Design review of a nanobody against ThiS

The target was the archaeal thiamine biosynthesis protein ThiS.

Target sequence: MVLVRRIGSQESQKYELSEGARIIDLLEKTEFNTETVVVRQNGKIVPEEEQLEDGDELELIPVVSGG

Starting nanobody, numbered sequentially along the chain: QVQLQESGGGLVQPGGSLRLSCTASESLFALVYVGWYRQISGKERELVARIWIPYDRLDYSDSVKGRFTITRDNTKNTVYLQMNSLKRGDTAVYYCNALKVEEDSYDQIWGQGTQVTVSS

A model of the two together, with the target as the first chain:
């Protein structure tokens, strides 16, 4: 299970994980995709291929892709 | 607030080369990424190349792979885009772009843009 919030928001959502889940898999359950968000995992900016661990805290940073 | 200053654009013949520079007003290590987007006339802005600072990954669009190279000089807080084998289709305004992320906020910064024109 991981906590996900938008940067600057106090509202978090809980997500359950499948075995071997990665950030990109989690993003498919959200309104975001890899082109529109940067992810901070436990305070560290990481690529979308990074594997999720139980208890992770994720922050989503919405960015403008390409215009 | 971070500021970006671009230089290096111009007019060049097909097959030629140019080098773009983008200098940040603070350390590159304070940034999440630095790179270039371009806007071809009549089209949406598109990614050209980008350096991810925290994990040192380079992204290139398929249209420029093998011809463009993005590099950085941390001592000058500068990122370079070496553009080789330029084609007429590379004609665009090139924008330096960076992302800075803080505890509860973020800032996406754009340079002023520099024109690159590939014409015979």

All structures and binding outcomes described here were computed predictions, and none was measured in an experiment.

Basically, Tyr55→His pushed predicted binding downward. In the binder's CDR2, Tyr55 had rested against a target loop formed by Ile45, Val46 and Pro47, whereas histidine reached only Pro47. A smaller, more polar ring was probably a poorer cover for this nonpolar stretch. The starting design remained the parent sequence, the best design so far and the base for further edits.

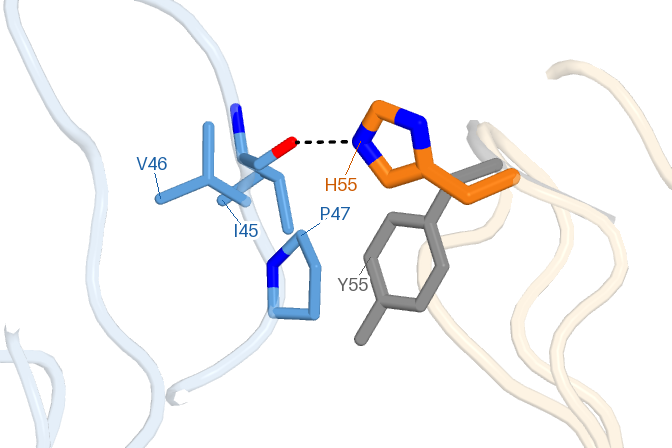
Tyr55→His beside target Ile45, Val46 and Pro47, with the old side chain in gray, the new one in orange and target residues in blue. These views use one predicted model apiece and draw its polar contacts as dashes; only those that persist from model to model count as bonds in the text.

The outcome of Trp52→Phe was a predicted gain in binding to the target. Both rings at this CDR2 position lay against Val38 in a target strand, and the contacts that changed were elsewhere. Binder Tyr33 came to touch target Val63, and both it and framework Tyr37 formed hydrogen bonds to the backbone of target Val64. In exchange, binder Leu99 left target Val38 and Val63, and binder Tyr106 lost its hydrogen bond to the backbone of target Pro62. The smaller ring may have let the binder settle more comfortably against the target's C-terminal tail. This variant became the parent sequence.

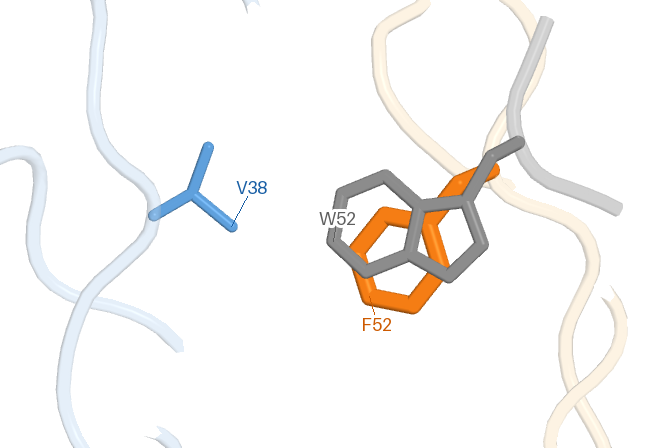
Trp52→Phe beside target Val38.

My reading of the prediction was that Ala30→Ser and Tyr55→Phe together strengthened binding. Binder position 30, in CDR1, had no lasting contact with the target as either residue. Phe55 kept the contacts that tyrosine had made with target Ile45, Val46 and Pro47, so the hydroxyl was not needed to hold them. A purely nonpolar ring may have suited that patch better, or serine may have influenced CDR1 indirectly, but neither edit was tried alone and neither could take the credit. Both were carried forward.

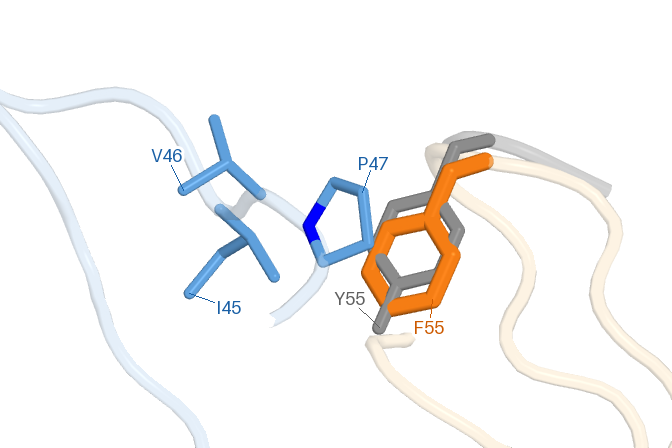
Tyr55→Phe with target Ile45, Val46 and Pro47.

With Tyr33→Ile, modelled binding improved. The CDR1 tyrosine had leaned on target Val63 and formed a hydrogen bond to the backbone of target Val64. Isoleucine kept the Val63 contact and gave up the bond, so the contacts alone did not explain the gain. One possibility was that a compact aliphatic side chain fitted beside the valine more easily than a long aromatic one. Ile33 joined the parent sequence.

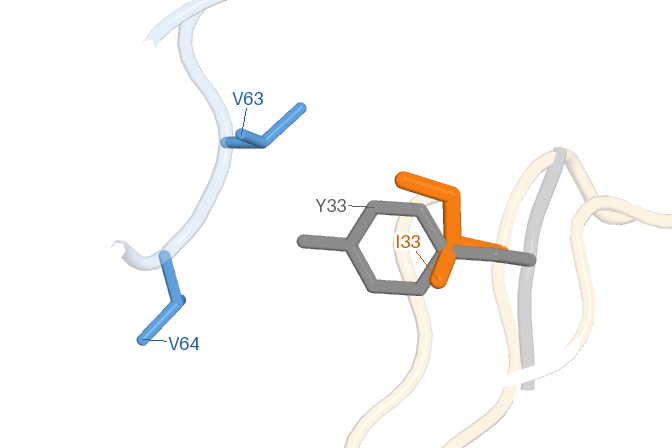
Tyr33→Ile next to target Val63 and Val64.

It seemed from the prediction that the variant carrying Glu102→Lys and Tyr106→Phe bound the target about as strongly as the parent sequence. Both edits lay in CDR3. Binder residue 102 bonded to target Arg40 through its own backbone, and that hydrogen bond survived the charge reversal. Phe106 covered target Ile7, Ile61 and Pro62 as tyrosine had, suggesting that the ring was the useful part. Elsewhere, binder Asp104 gained a hydrogen bond to the backbone of target Gly8, while binder Gln108 slipped off target Val64. Opposing effects of the two edits could not be excluded, and neither was kept.

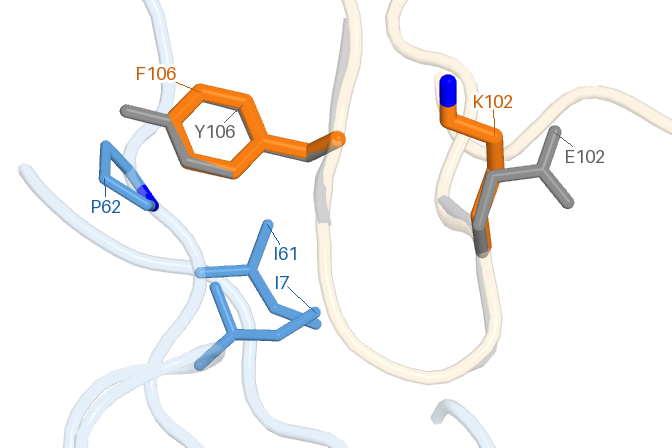
Tyr106→Phe and Glu102→Lys, shown with target Ile7, Ile61 and Pro62.

Basically, Val101→Trp drove predicted binding sharply downward. The CDR3 valine had touched only target Ile61, while tryptophan spread across target Ile7, Val39, Arg40, Ile45, Glu59 and Ile61. Binder Ile33 also picked up target Val38. At the tail, however, the binder's framework Leu47 lost its backbone-to-backbone hydrogen bond with target Gly66, and binder Gln108 lost contact with target Val64. The bulky indole probably acted as a wedge, touching more of the target locally while disturbing the fit farther away. The parent sequence kept Val101.

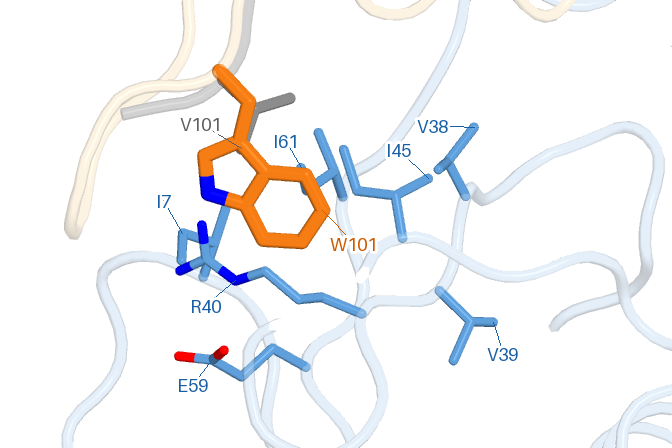
Val101→Trp among target Ile7, Val38, Val39, Arg40, Ile45, Glu59 and Ile61.

The computed outcome of Asn97→Arg was a large loss of binding to the target. Asn97, at the start of the binder's CDR3, had only grazed target Val64, and arginine made fuller contact with it. Meanwhile binder Ile33 separated from target Val63, binder Phe52 separated from target Val38, and the main-chain hydrogen bond between binder Leu47 and target Gly66 disappeared. A long, charged side chain was likely hard to accommodate against the nonpolar tail, where it found no salt-bridge partner. The edit was dropped.

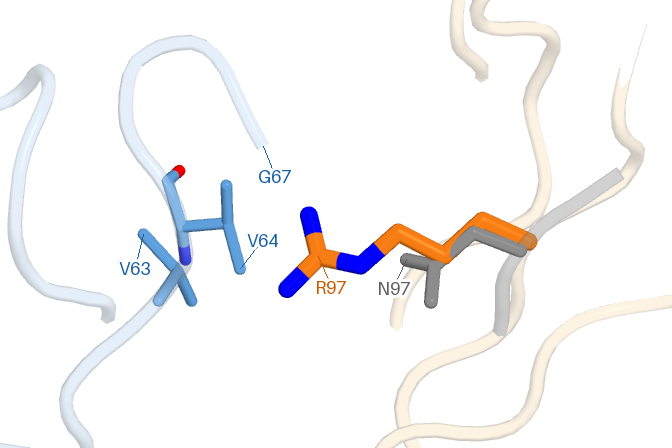
Asn97→Arg near target Val63, Val64 and Gly67.

My reading was that Val101→Phe greatly weakened predicted binding. Phenylalanine retained the valine's contact with target Ile61 and added target Ile7 and Arg40, and binder Ile33 again reached target Val38. The backbone bond from binder Leu47 to target Gly66 was lost once more, this time along with the one from binder Glu102 to target Arg40. Since both aromatic replacements fared similarly, the likeliest inference was that this site had room for only a small side chain. Valine stayed in place.

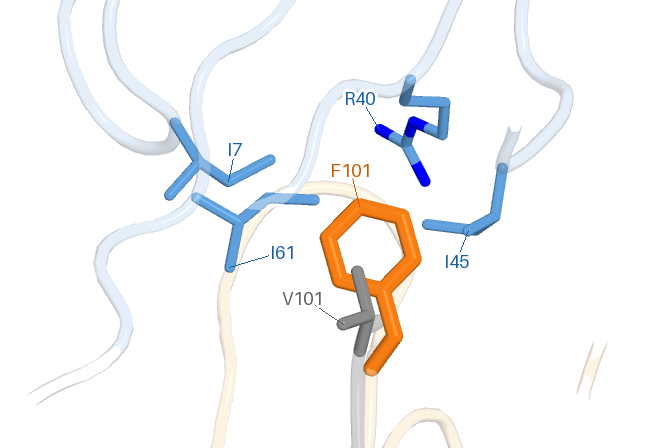
Val101→Phe with target Ile7, Arg40, Ile45 and Ile61.

With Val32→Tyr, modelled binding weakened severely. This CDR1 residue sat against target Ile45 before and after the edit, and no other contact changed, leaving the loss without an evident cause. A large ring with a polar tip may have been a strained fit in a space that suited valine. The parent sequence was unchanged.

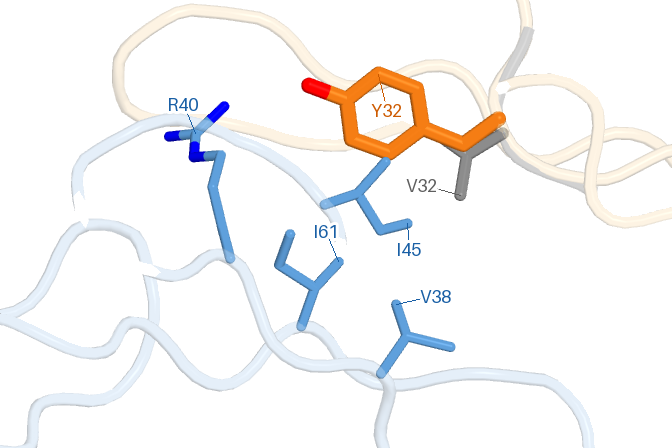
Val32→Tyr alongside target Val38, Arg40, Ile45 and Ile61.

It seemed that the Glu102→Asp variant matched the parent sequence in predicted binding. The edit shortened the CDR3 side chain while keeping its negative charge, and the hydrogen bond to target Arg40 persisted. Because that bond came from the binder's main chain, side-chain length probably mattered little. The edit was not adopted.

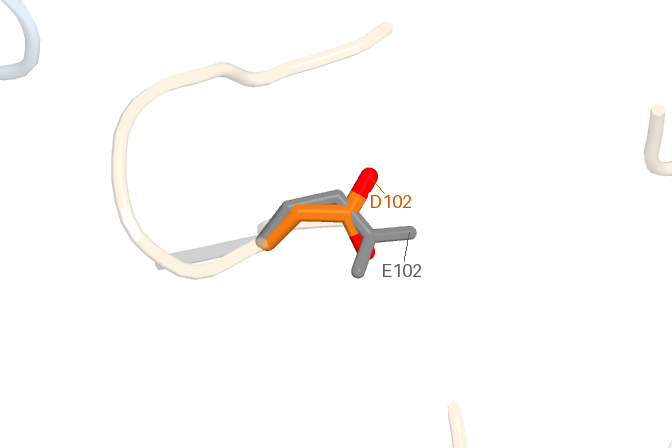
Glu102→Asp, with no target residue near enough to be drawn.

Basically, Glu102→Leu moved predicted binding neither up nor down. Leucine removed the charge altogether, yet the backbone still bonded to target Arg40. Binder Asp104 gained a hydrogen bond to the backbone of target Gly8, with no evident benefit. Taken with the aspartate and lysine variants, this suggested that binder position 102 contributed through its backbone and tolerated quite different side chains. Glu102 remained in the parent sequence.

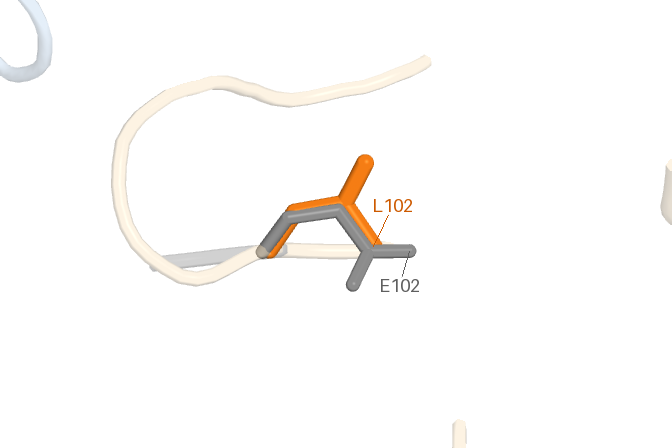
Glu102→Leu, with no target residue within drawing range.

The outcome of Phe55→Ser was a steep fall in predicted binding. The CDR2 ring had covered target Ile45, Val46 and Pro47, whereas serine held no stable contact with the target. The rest of the interface shifted too. Binder Ile33 moved from target Val63 to Val38, binder Phe52 reached target Ile45, and the binder's framework Arg45 met target Gly66. Binder Tyr37 lost both its packing and its hydrogen bond with target Val64. Removing the ring apparently took away a hydrophobic anchor that helped position the whole binder, and the edit was discarded.

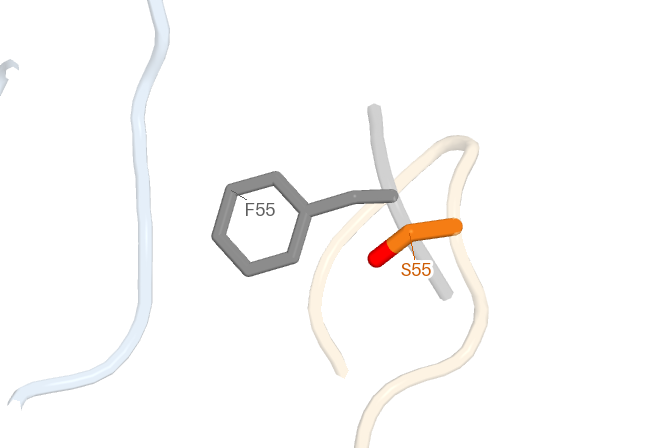
Phe55→Ser, with the old binder overlaid on the new pose and no target residue close enough to be drawn.

My reading of the prediction was that Leu99→Val weakened binding by a wide margin. In the parent sequence this CDR3 leucine lay against Ile61 in a target strand, but the shorter valine touched target Val63 instead. Binder Leu47 stopped resting on target Gly66, and binder Gln108 lost its hydrogen bond to the backbone of target Pro62. Both residues were nonpolar, so the position probably depended on leucine's reach and shape. Leu99 was retained.

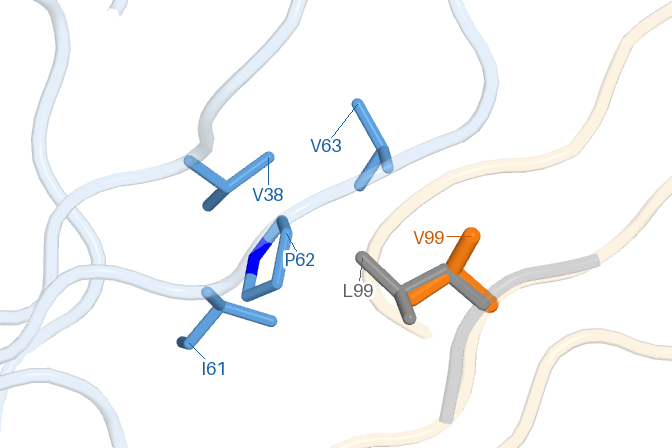
Leu99→Val near target Val38, Ile61, Pro62 and Val63.

With Phe52→Tyr and Phe55→Ile, computed binding weakened. In CDR2, Tyr52 still met target Val38, while Ile55 kept target Val46 and Pro47 but no longer reached Ile45. Histidine and serine at binder position 55 had also lost that contact and fared worse, which made incomplete coverage of the loop a plausible cause. The added hydroxyl at binder position 52 could also have carried a cost, and this variant did not separate the two. Neither edit went forward.

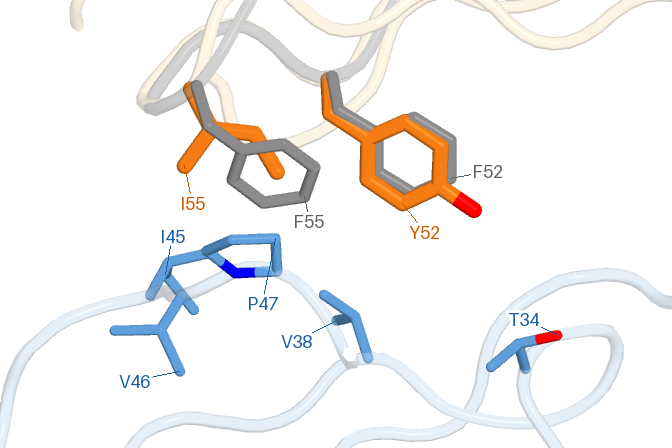
Phe55→Ile and Phe52→Tyr with target Thr34, Val38, Ile45, Val46 and Pro47.

It seemed from the modelling that the Ser105→Pro variant bound the target far less strongly than the parent sequence. The CDR3 serine had just brushed target Ile7, and proline made no persistent contact. The backbone hydrogen bond between binder Leu47 and target Gly66 was also lost. Proline restricts backbone angles and lacks an amide hydrogen, so it may have distorted the loop that presented binder Asp104 and Tyr106 to the target. Serine was kept.

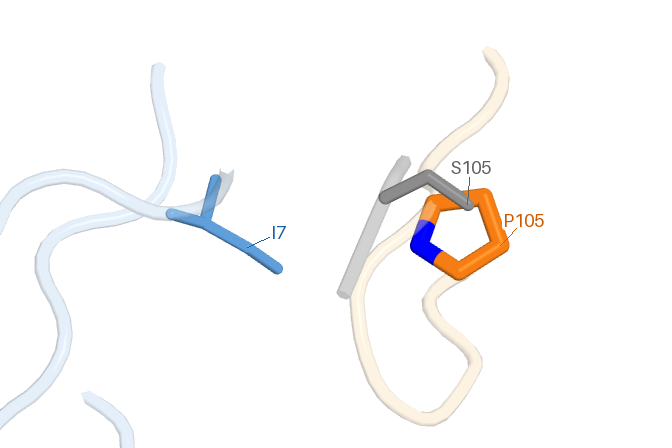
Ser105→Pro beside target Ile7.

Basically, Glu103→Asp left predicted binding about where it was. Like its CDR3 neighbor, binder residue 103 formed a hydrogen bond to target Arg40 through its backbone, and the shorter acid preserved it. The extra length of glutamate apparently added little. The parent sequence stayed as it was.

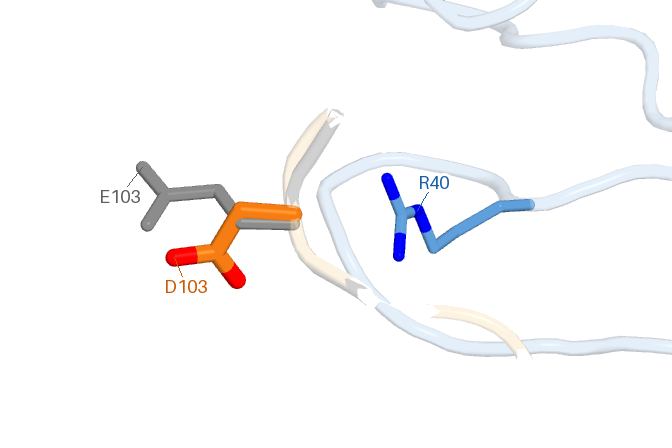
Glu103→Asp beside target Arg40.

The best design overall carried Ala30→Ser, Tyr33→Ile, Trp52→Phe and Tyr55→Phe. It was predicted to bind far better than the starting nanobody, and its interface was modelled with confidence.

Final sequence: QVQLQESGGGLVQPGGSLRLSCTASESLFSLVIVGWYRQISGKERELVARIFIPFDRLDYSDSVKGRFTITRDNTKNTVYLQMNSLKRGDTAVYYCNALKVEEDSYDQIWGQGTQVTVSS

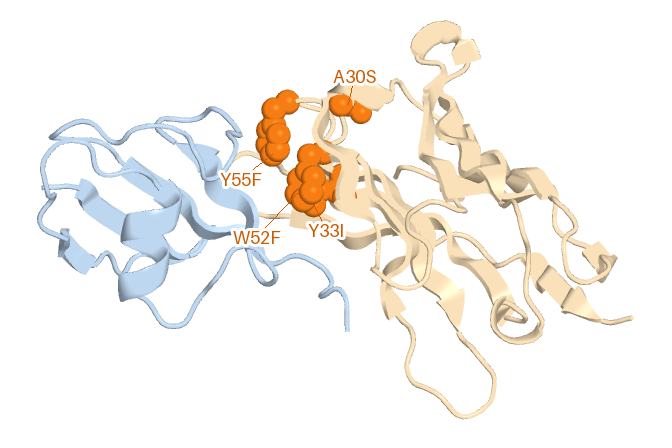
The whole final complex, with the target in pale blue, the binder in pale orange and the side chains that differ from the start as orange spheres.

The predictions favored a binder that met the nonpolar surface of ThiS with closely sized hydrophobic side chains. At binder position 55, that meant an aromatic ring spanning target Ile45, Val46 and Pro47, with phenylalanine in the best design. Phenylalanine was preferred to tryptophan at binder position 52, over target Val38, and isoleucine to tyrosine at position 33, against target Val63. Small valines suited binder positions 32 and 101, facing target Ile45 and Ile61 respectively, while position 99 favored the longer leucine.

Around this core, binder Tyr106 covered target Ile7, Ile61 and Pro62. Binder Gln108 and framework residues Tyr37, Leu47 and Trp110 held the target's C-terminal stretch through packing and hydrogen bonds to its backbone. Salt bridges joined binder Arg57 to target Glu48 and binder Asp104 to target Arg5, although neither these binder residues nor those four were edited. Binder positions 102 and 103 engaged target Arg40 by their backbones, and the side chains tried there offered no predicted gain.

The edits to avoid, by these predictions, were aromatic bulk at binder positions 32 and 101, arginine at 97, a shorter side chain at 99, a small or more polar replacement for the ring at 55, and proline at 105. Most of the large predicted losses came with a loosened hold on the target's tail, so the predictions favored preserving that hold over adding contacts elsewhere.